# Stepwise mutation of a minibinder against a tail assembly chaperone

A loop phenylalanine, flanked by an arginine and a tyrosine, was the most distinctive residue of the site examined here. It belonged to the target, a tail assembly chaperone from an unclassified member of the Caudoviricetes, possibly represented by only one domain. All structures and binding effects were computed, and none was measured.

Target sequence: MTGSKGKTDMKFYLTFGVQYPSVPHPTWAGADKDGWVAIEARDYDAARELAVAHFKTHWSMLYPAEHFPEEYNKRRFYPKGQLALLTAEGMEVKP

Starting minibinder, 88 residues: NRRKKIAEIFIYSIIDFIRKELEEYGISEEKAEELKNFIEDLLDEKDPEEAIRIFRKYLDENLEYEFIKNKLLEAFYKALRFKEELEQ

Computed backbone of the complex, before any changes:
């Protein structure tokens, strides 16, 4: 179902919080304080629906792309970078 | 010092970003200002591990809701990492 990703999809970044993976994440073993999950969705509400569907309440921040500066925030605070990509089609885990 | 001020500005912007959630869970503007002042003093702590322990204790004693505490703790960790990097 590749046609749903179009010009209107926006990018969001989800973080998990500092307790993971020291504390096992309830829904996803890949959750890690040192990375983020990229989410592509039509808008913030759609991105949040995907986050809740996959992680329930066990996440910290959901940033619109304009609030997640690429060069300073991603590298400085999240040394593992992108852990996965989440879309309406599912989650693609970074190898 | 200048690096501490930059770290303070960073974490204050995160606190302002989640202001609506703070208010929704009963954290007044006055309490949020007290939180900012506490963080300012705590960023002077030379031992980052001790600073984190002190901040966690403060949050546990003053706030009830784990998800609010998690957001604040993550913001504090980011401020500390930012300050440490500038000092190196």

Each round mutated the best design so far, called the reference, and was compared with it. Residues belong to the binder unless identified as the target's.

## Round 1: p.Lys78Leu and p.Phe82Met

The helix 4 mutations p.Lys78Leu and p.Phe82Met gave a predicted gain and were kept. The starting design could not be placed reliably on the target, whereas Leu78 and Met82 both lay against target Phe77. An aromatic ring probably suited leucine better than charged lysine, although the two mutations were not tested separately.

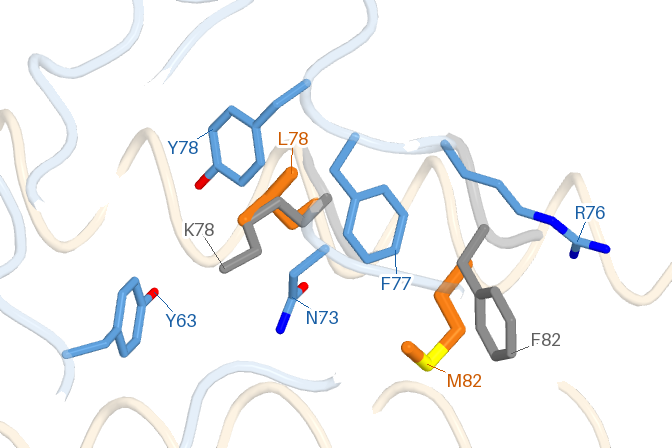
Mutations p.Lys78Leu and p.Phe82Met near target Phe77 and Tyr78, with old side chains gray, new ones orange and target residues blue. Throughout, dashed lines are the polar contacts of just the one model drawn; the text goes by what most predictions agree on, which may be fewer bonds.

## Round 2: p.Glu74Phe

With p.Glu74Phe in helix 4, the design ranked far worse and was discarded. Glu74 had hydrogen-bonded to target Thr15, Ser60 and Tyr78, and the variant had no dependable binding mode. A carboxylate can accept bonds from several hydroxyls at once, so a phenyl ring probably left these partners unsatisfied.

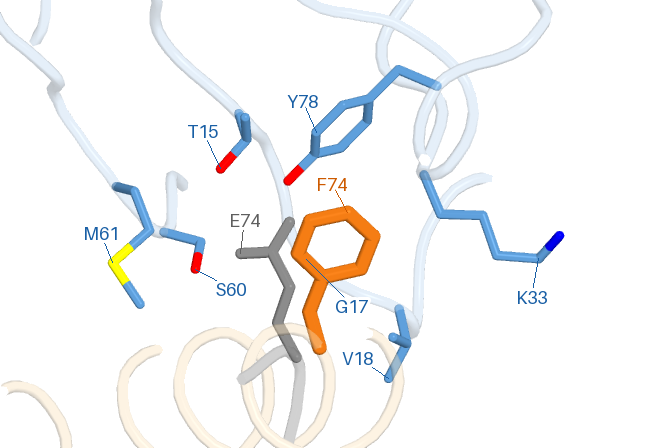
Mutation p.Glu74Phe overlaid on the reference pose, with target Thr15, Ser60 and Tyr78.

## Round 3: p.Asn70Thr

The p.Asn70Thr variant was predicted to bind more tightly and became the reference. In helix 4, Asn70 had only grazed target Gln19 and Ser60, while Thr70 settled against that serine. Its compact, branched side chain may have fitted this polar surface more closely.

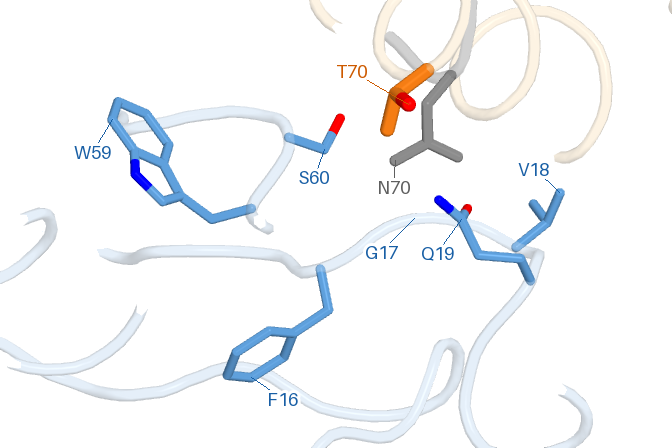
Mutation p.Asn70Thr beside target Gln19 and Ser60.

## Round 4: p.Ser13His and p.Met82Leu

Together, p.Ser13His and p.Met82Leu ranked better and were carried forward. Ser13 in helix 1 had lacked a lasting contact, but His13 just reached target Tyr72. Leu82 preserved the packing on target Phe77. Either histidine's longer reach or leucine's lower flexibility could have helped.

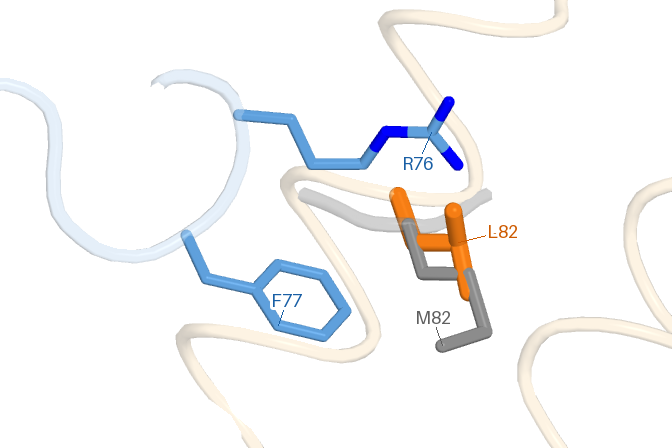
Mutation p.Met82Leu beside target Arg76 and Phe77.

## Round 5: p.Lys46Asp and p.Lys71Ile

A large predicted loss followed p.Lys46Asp and p.Lys71Ile, and both were dropped. No convincing complex emerged. Lys46 had occupied a loop without steady target contact, whereas Lys71 in helix 4 had hydrogen-bonded to the backbone of target Ser60 and rested on target Ser60 and Met61. Isoleucine's side chain cannot donate that bond, making it the likelier cause.

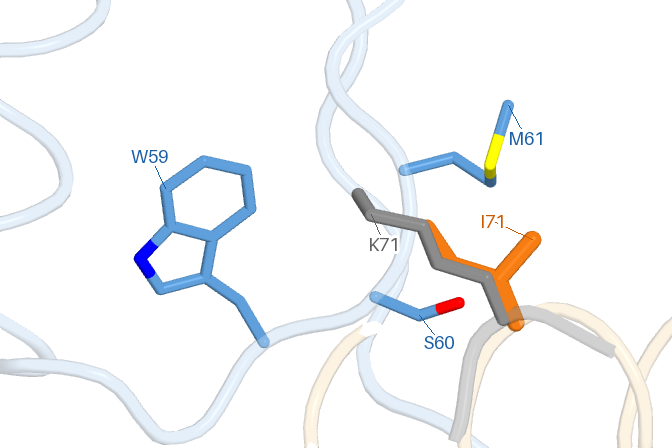
Mutation p.Lys71Ile overlaid on the reference pose, with target Ser60 and Met61.

## Round 6: p.Lys71Glu and p.Leu82Val

Combining p.Lys71Glu with p.Leu82Val made binding far less likely, by the model, and the reference stood. The binder's placement again became uncertain. Glutamate could not replace lysine as a donor to the target Ser60 backbone, and the shorter valine may have fallen short of target Phe77.

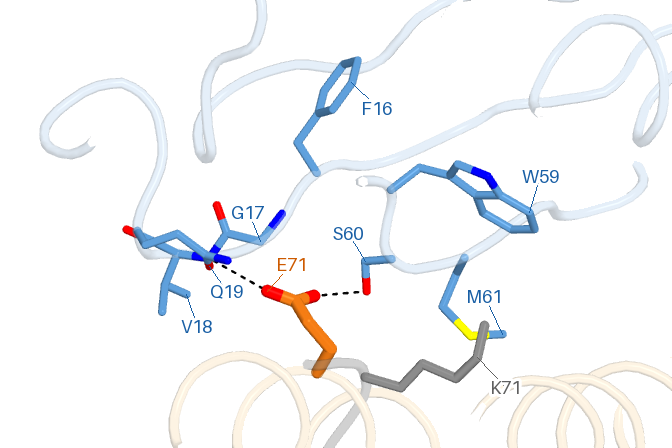
Mutation p.Lys71Glu near target Trp59, Ser60 and Met61.

## Round 7: p.Asn37Lys and p.Glu45Ile

Mutations p.Asn37Lys in helix 2 and p.Glu45Ile in a loop were predicted to stabilize the complex and were retained. Neither position engaged the target steadily, before or after. Elsewhere, Leu82 gained packing on target Tyr72 as Phe10 lost it. These contacts did not explain the gain.

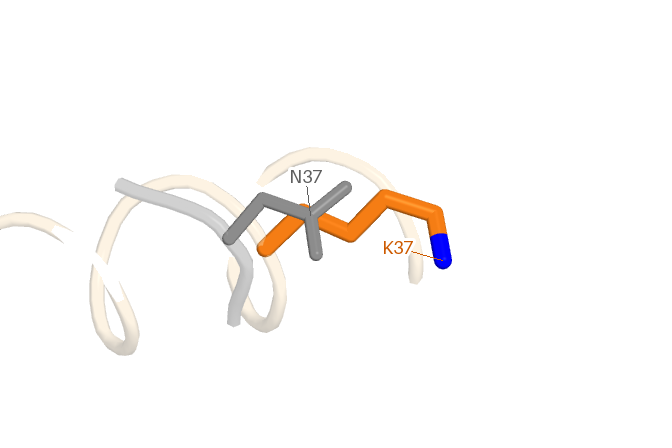
Mutation p.Asn37Lys, with no target residue near enough to be drawn.

## Round 8: p.Arg81Lys and p.Glu85Leu

The design carrying p.Arg81Lys and p.Glu85Leu in helix 4 was predicted to bind more weakly and was set aside. Arg81 had hydrogen-bonded to the backbone of target Arg76 and Phe77, and Glu85 had formed a salt bridge with target Arg76. Lys81 merely leaned on the phenylalanine, and Leu85 on the arginine. Packing apparently did not compensate for the polar bonds.

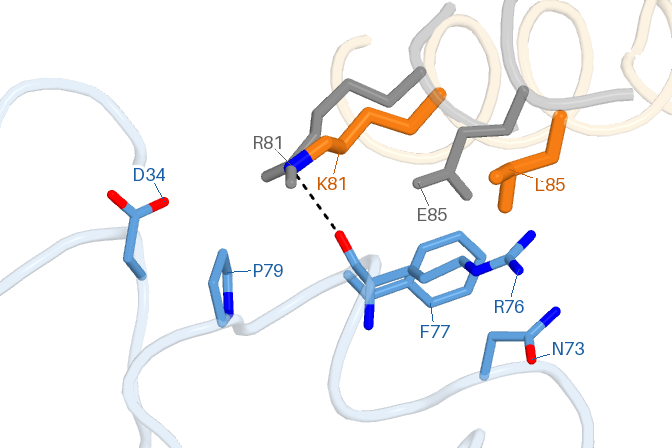
Mutations p.Arg81Lys and p.Glu85Leu beside target Arg76 and Phe77.

## Round 9: p.Ala7Leu, p.Phe17Val and p.Ile18Ala

Three helix 1 mutations, p.Ala7Leu, p.Phe17Val and p.Ile18Ala, produced a predicted gain and entered the reference. Position 7 stayed out of steady contact. Val17 kept the packing on target Met61 and Tyr63 but lost target His67, and Ala18 only brushed target Met61, on which Ile18 had rested.

Nearby, Tyr12 gained a hydrogen bond to the target His67 backbone, while His13 bonded to target Tyr63 and met target Met61. Phe10, Lys71 and Leu73 lost some packing. Smaller side chains may have let the helix resettle, but no single mutation could be credited.

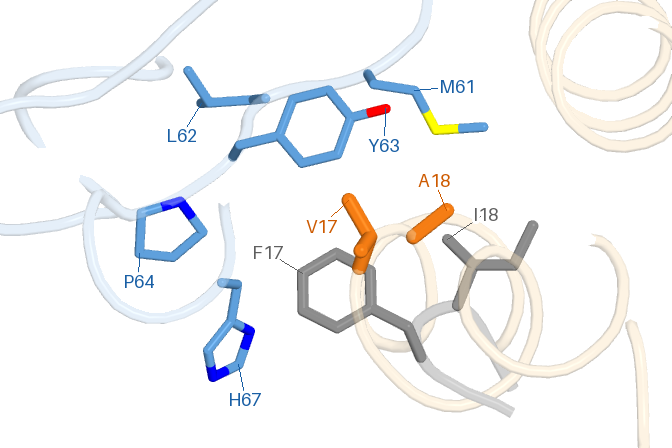
Mutations p.Phe17Val and p.Ile18Ala near target Met61, Tyr63 and His67.

## Round 10: p.Glu74Leu and p.Tyr77Asn

The pair p.Glu74Leu and p.Tyr77Asn was predicted to destabilize the complex severely and was rejected. No reliable pose remained. Leucine could not reproduce the hydrogen bonds of Glu74, and asparagine offered less surface than Tyr77, which had covered target Val18 and Lys33. Given round 2, losing the glutamate may have been enough.

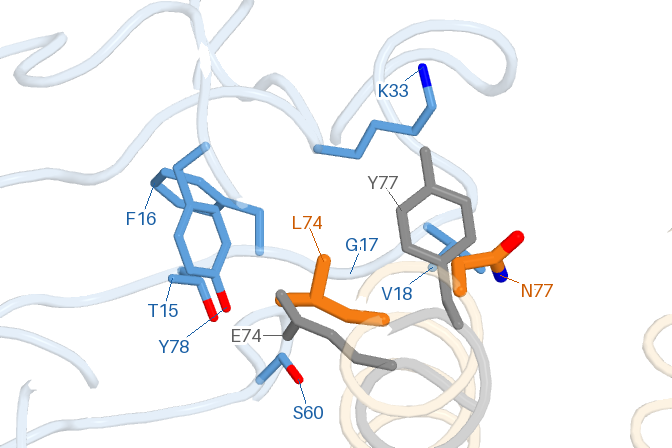
Mutations p.Glu74Leu and p.Tyr77Asn overlaid on the reference pose, with target Thr15, Val18, Lys33 and Ser60.

## Round 11: p.His13Tyr and p.Leu78Val

After p.His13Tyr and p.Leu78Val, the design ranked far worse, so neither was kept. His13 had engaged target Met61 and Tyr63, and Leu78 had lain against target Phe77 and Tyr78. The variant could not be positioned with confidence. Tyrosine may have been too bulky, or valine too short and too poor a helix former.

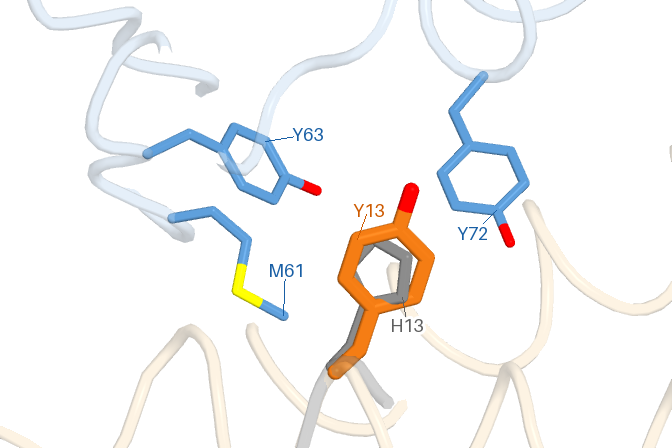
Mutation p.His13Tyr near target Met61, Tyr63 and Tyr72.

## Round 12: p.Glu74Tyr

On its own, p.Glu74Tyr caused a large predicted loss, leaving the reference unchanged. The complex was no longer well defined. Tyrosine can form hydrogen bonds, but one hydroxyl on a large ring apparently could not replace a carboxylate among target Thr15, Ser60 and Tyr78.

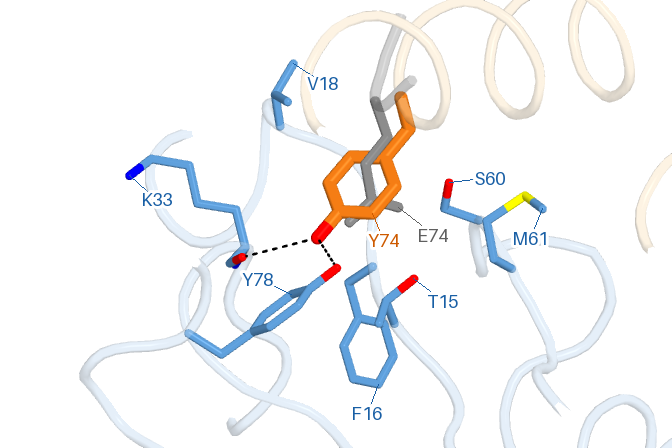
Mutation p.Glu74Tyr among target Thr15, Ser60 and Tyr78.

## Round 13: p.Lys20His and p.Phe67His

Much weaker binding was predicted for p.Lys20His with p.Phe67His, and the pair was dropped. Lys20 in helix 1 had touched target Tyr44 and formed a salt bridge with target Asp45, though close to the like-charged target Arg48. His20 held no lasting contact.

In helix 4, Phe67 had packed against target Thr57 and Trp59. Histidine kept the tryptophan and bonded to its backbone, but lost the threonine. The hydrogen bonds gained in round 9 also disappeared, so the cause remained ambiguous.

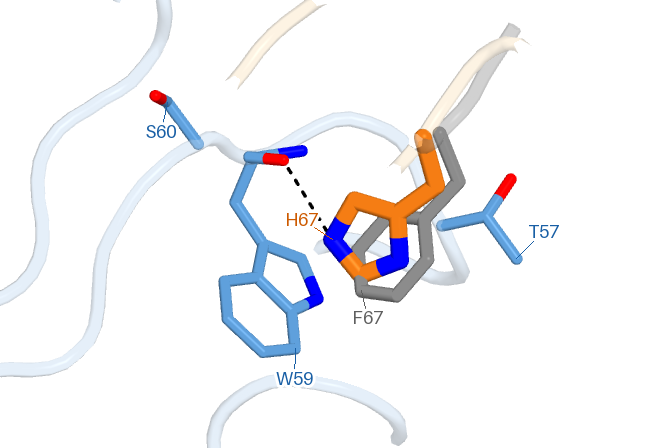
Mutation p.Phe67His beside target Thr57 and Trp59.

## Round 14: p.Phe67Leu and p.Glu85Asp

The variant with p.Phe67Leu and p.Glu85Asp ranked far worse and was not retained. Asp85 formed a salt bridge with target Arg75, whereas Glu85 had by then lacked a steady partner. Leu67, however, lost target Thr57 and Trp59, while Asp16 lost its bond to target His67 and Lys20 its packing on target Tyr44. Together with round 13, this suggested that position 67 needed a large, nonpolar ring.

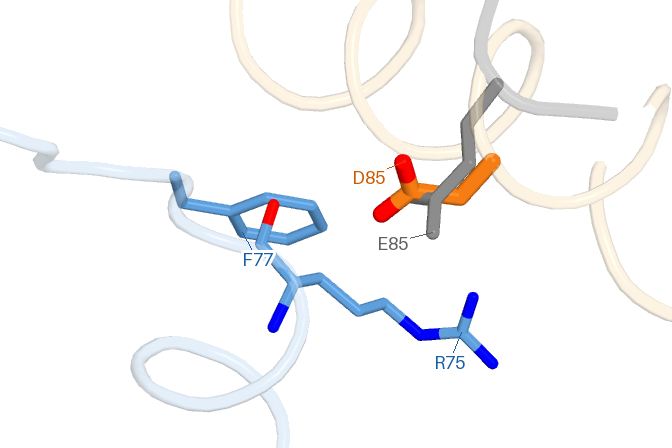
Mutation p.Glu85Asp near target Arg75 and Phe77.

## Round 15: p.Glu24Arg, p.Tyr77Lys and p.Arg81Ile

By the model, p.Glu24Arg, p.Tyr77Lys and p.Arg81Ile left the design much less likely to bind, and all were discarded. Glu24 in helix 1 had paired with target Arg48. Arg24 reached target Asp45 but brought positive charge beside that arginine. Lys77 lost the tyrosine's packing, and Ile81 still touched target Phe77 but lost the bond to its backbone and a salt bridge with target Asp34. Tyr12 and His13 also lost hydrogen bonds. Any of these changes could have contributed.

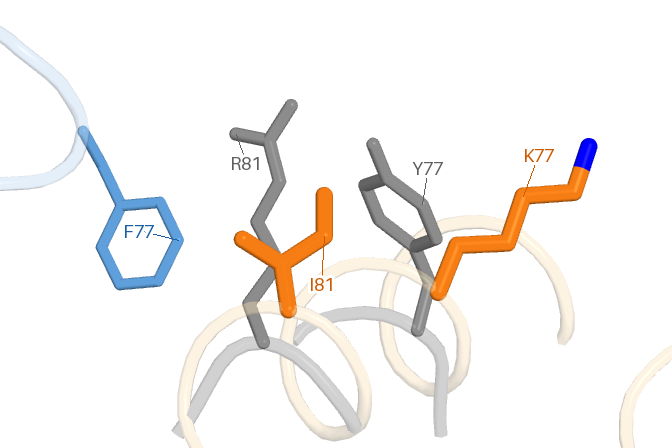
Mutations p.Arg81Ile and p.Tyr77Lys with target Phe77, the earlier binder overlaid on the new pose.

## Round 16: p.Ala75Pro and p.Glu85Pro

Introducing p.Ala75Pro and p.Glu85Pro was predicted to destabilize the complex greatly, and the reference was kept. Ala75 had only skimmed target Met61 and Glu85 had no lasting partner, yet the variant lacked a credible pose. Proline has no backbone amide hydrogen and probably disrupted helix 4, particularly at the more central position 75.

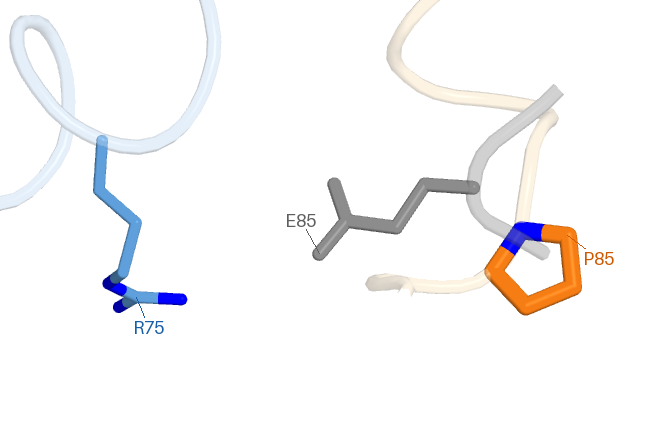
Mutation p.Glu85Pro beside target Arg75.

## Round 17: p.Lys20Pro and p.Glu85Asp

With p.Lys20Pro and p.Glu85Asp, the design was predicted to bind more tightly and became the reference. Pro20 stayed against target Tyr44, shedding both the salt bridge with target Asp45 and the positive charge near target Arg48. Asp85 again paired with target Arg75. Phe10 regained target Phe77, and His13 exchanged its bond to target Tyr63 for one to the target His67 backbone, which Tyr12 released.

Unlike His20, proline may have relieved repulsion while preserving packing, although the new salt bridge could equally have helped. The result also pointed to Leu67 as the likelier liability in round 14.

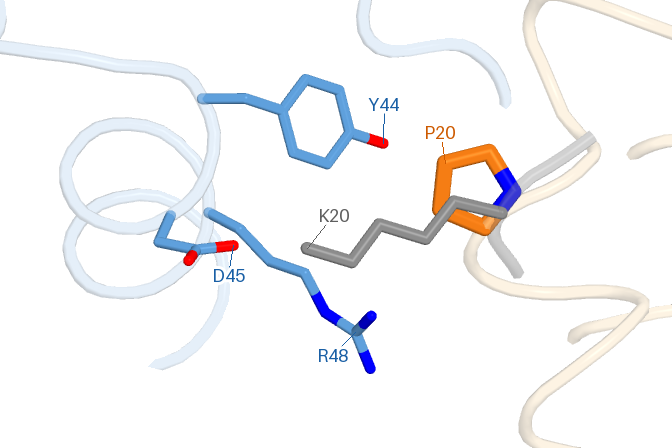
Mutation p.Lys20Pro near target Tyr44, Asp45 and Arg48.

## Round 18: p.Thr70His and p.Glu74Leu

Mutations p.Thr70His and p.Glu74Leu brought a large predicted loss and were rejected. Thr70 had hydrogen-bonded to target Gln19 and rested on target Ser60, while Glu74 had maintained its polar network. The variant had no trustworthy placement. Histidine may have crowded the site, but the outcome matched every other replacement of Glu74.

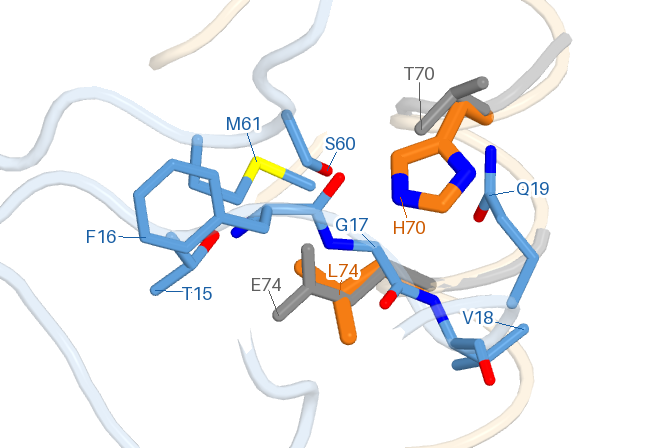
Mutations p.Thr70His and p.Glu74Leu overlaid on the reference pose, with target Thr15, Gln19 and Ser60.

## The resulting design

The round 17 design was the best overall and ranked far better than the start, with a confidently predicted interface. It carried p.Ala7Leu, p.Ser13His, p.Phe17Val, p.Ile18Ala, p.Lys20Pro, p.Asn37Lys, p.Glu45Ile, p.Asn70Thr, p.Lys78Leu, p.Phe82Leu and p.Glu85Asp.

Final sequence: NRRKKILEIFIYHIIDVARPELEEYGISEEKAEELKKFIEDLLDIKDPEEAIRIFRKYLDENLEYEFIKTKLLEAFYLALRLKEDLEQ

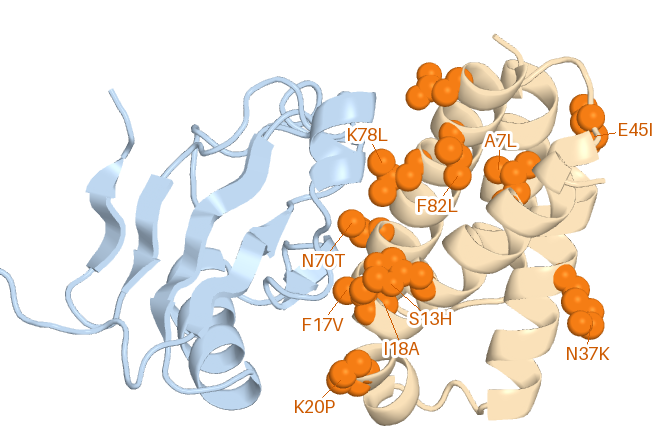
The final complex, with the target pale blue, the binder pale orange and side chains that differ from the start as orange spheres.

## What the predictions favored

The predictions favored an interface carried by helices 1 and 4. The clearest preference was for glutamate at position 74, hydrogen-bonded to target Thr15, Ser60 and Tyr78. Helix 4 also suited a small polar residue at 70 and long hydrogen-bond donors, Lys71 and Arg81, directed at the target backbone. Nonpolar packing surrounded these bonds: Phe67 on target Thr57 and Trp59, Leu73 and Tyr77 on target Val18, and Leu78 on target Phe77 and Tyr78. Leu82 and the acidic Asp85 met target Arg75.

In helix 1, the favored design placed Phe10 and His13 near target Tyr72, aliphatic Ile14 and Val17 against target Tyr63, and uncharged Pro20 on target Tyr44. The acidic Glu21 and Glu24 complemented target Arg48.

The predictions argued most firmly against hydrophobic or aromatic replacements for Glu74. They also disfavored replacing Phe67, Lys71, Tyr77 or Arg81, shortening Leu78 or Leu82 to valine, reversing the charge at 24, and putting proline in helix 4, although those lessons came from combined mutations and were less certain.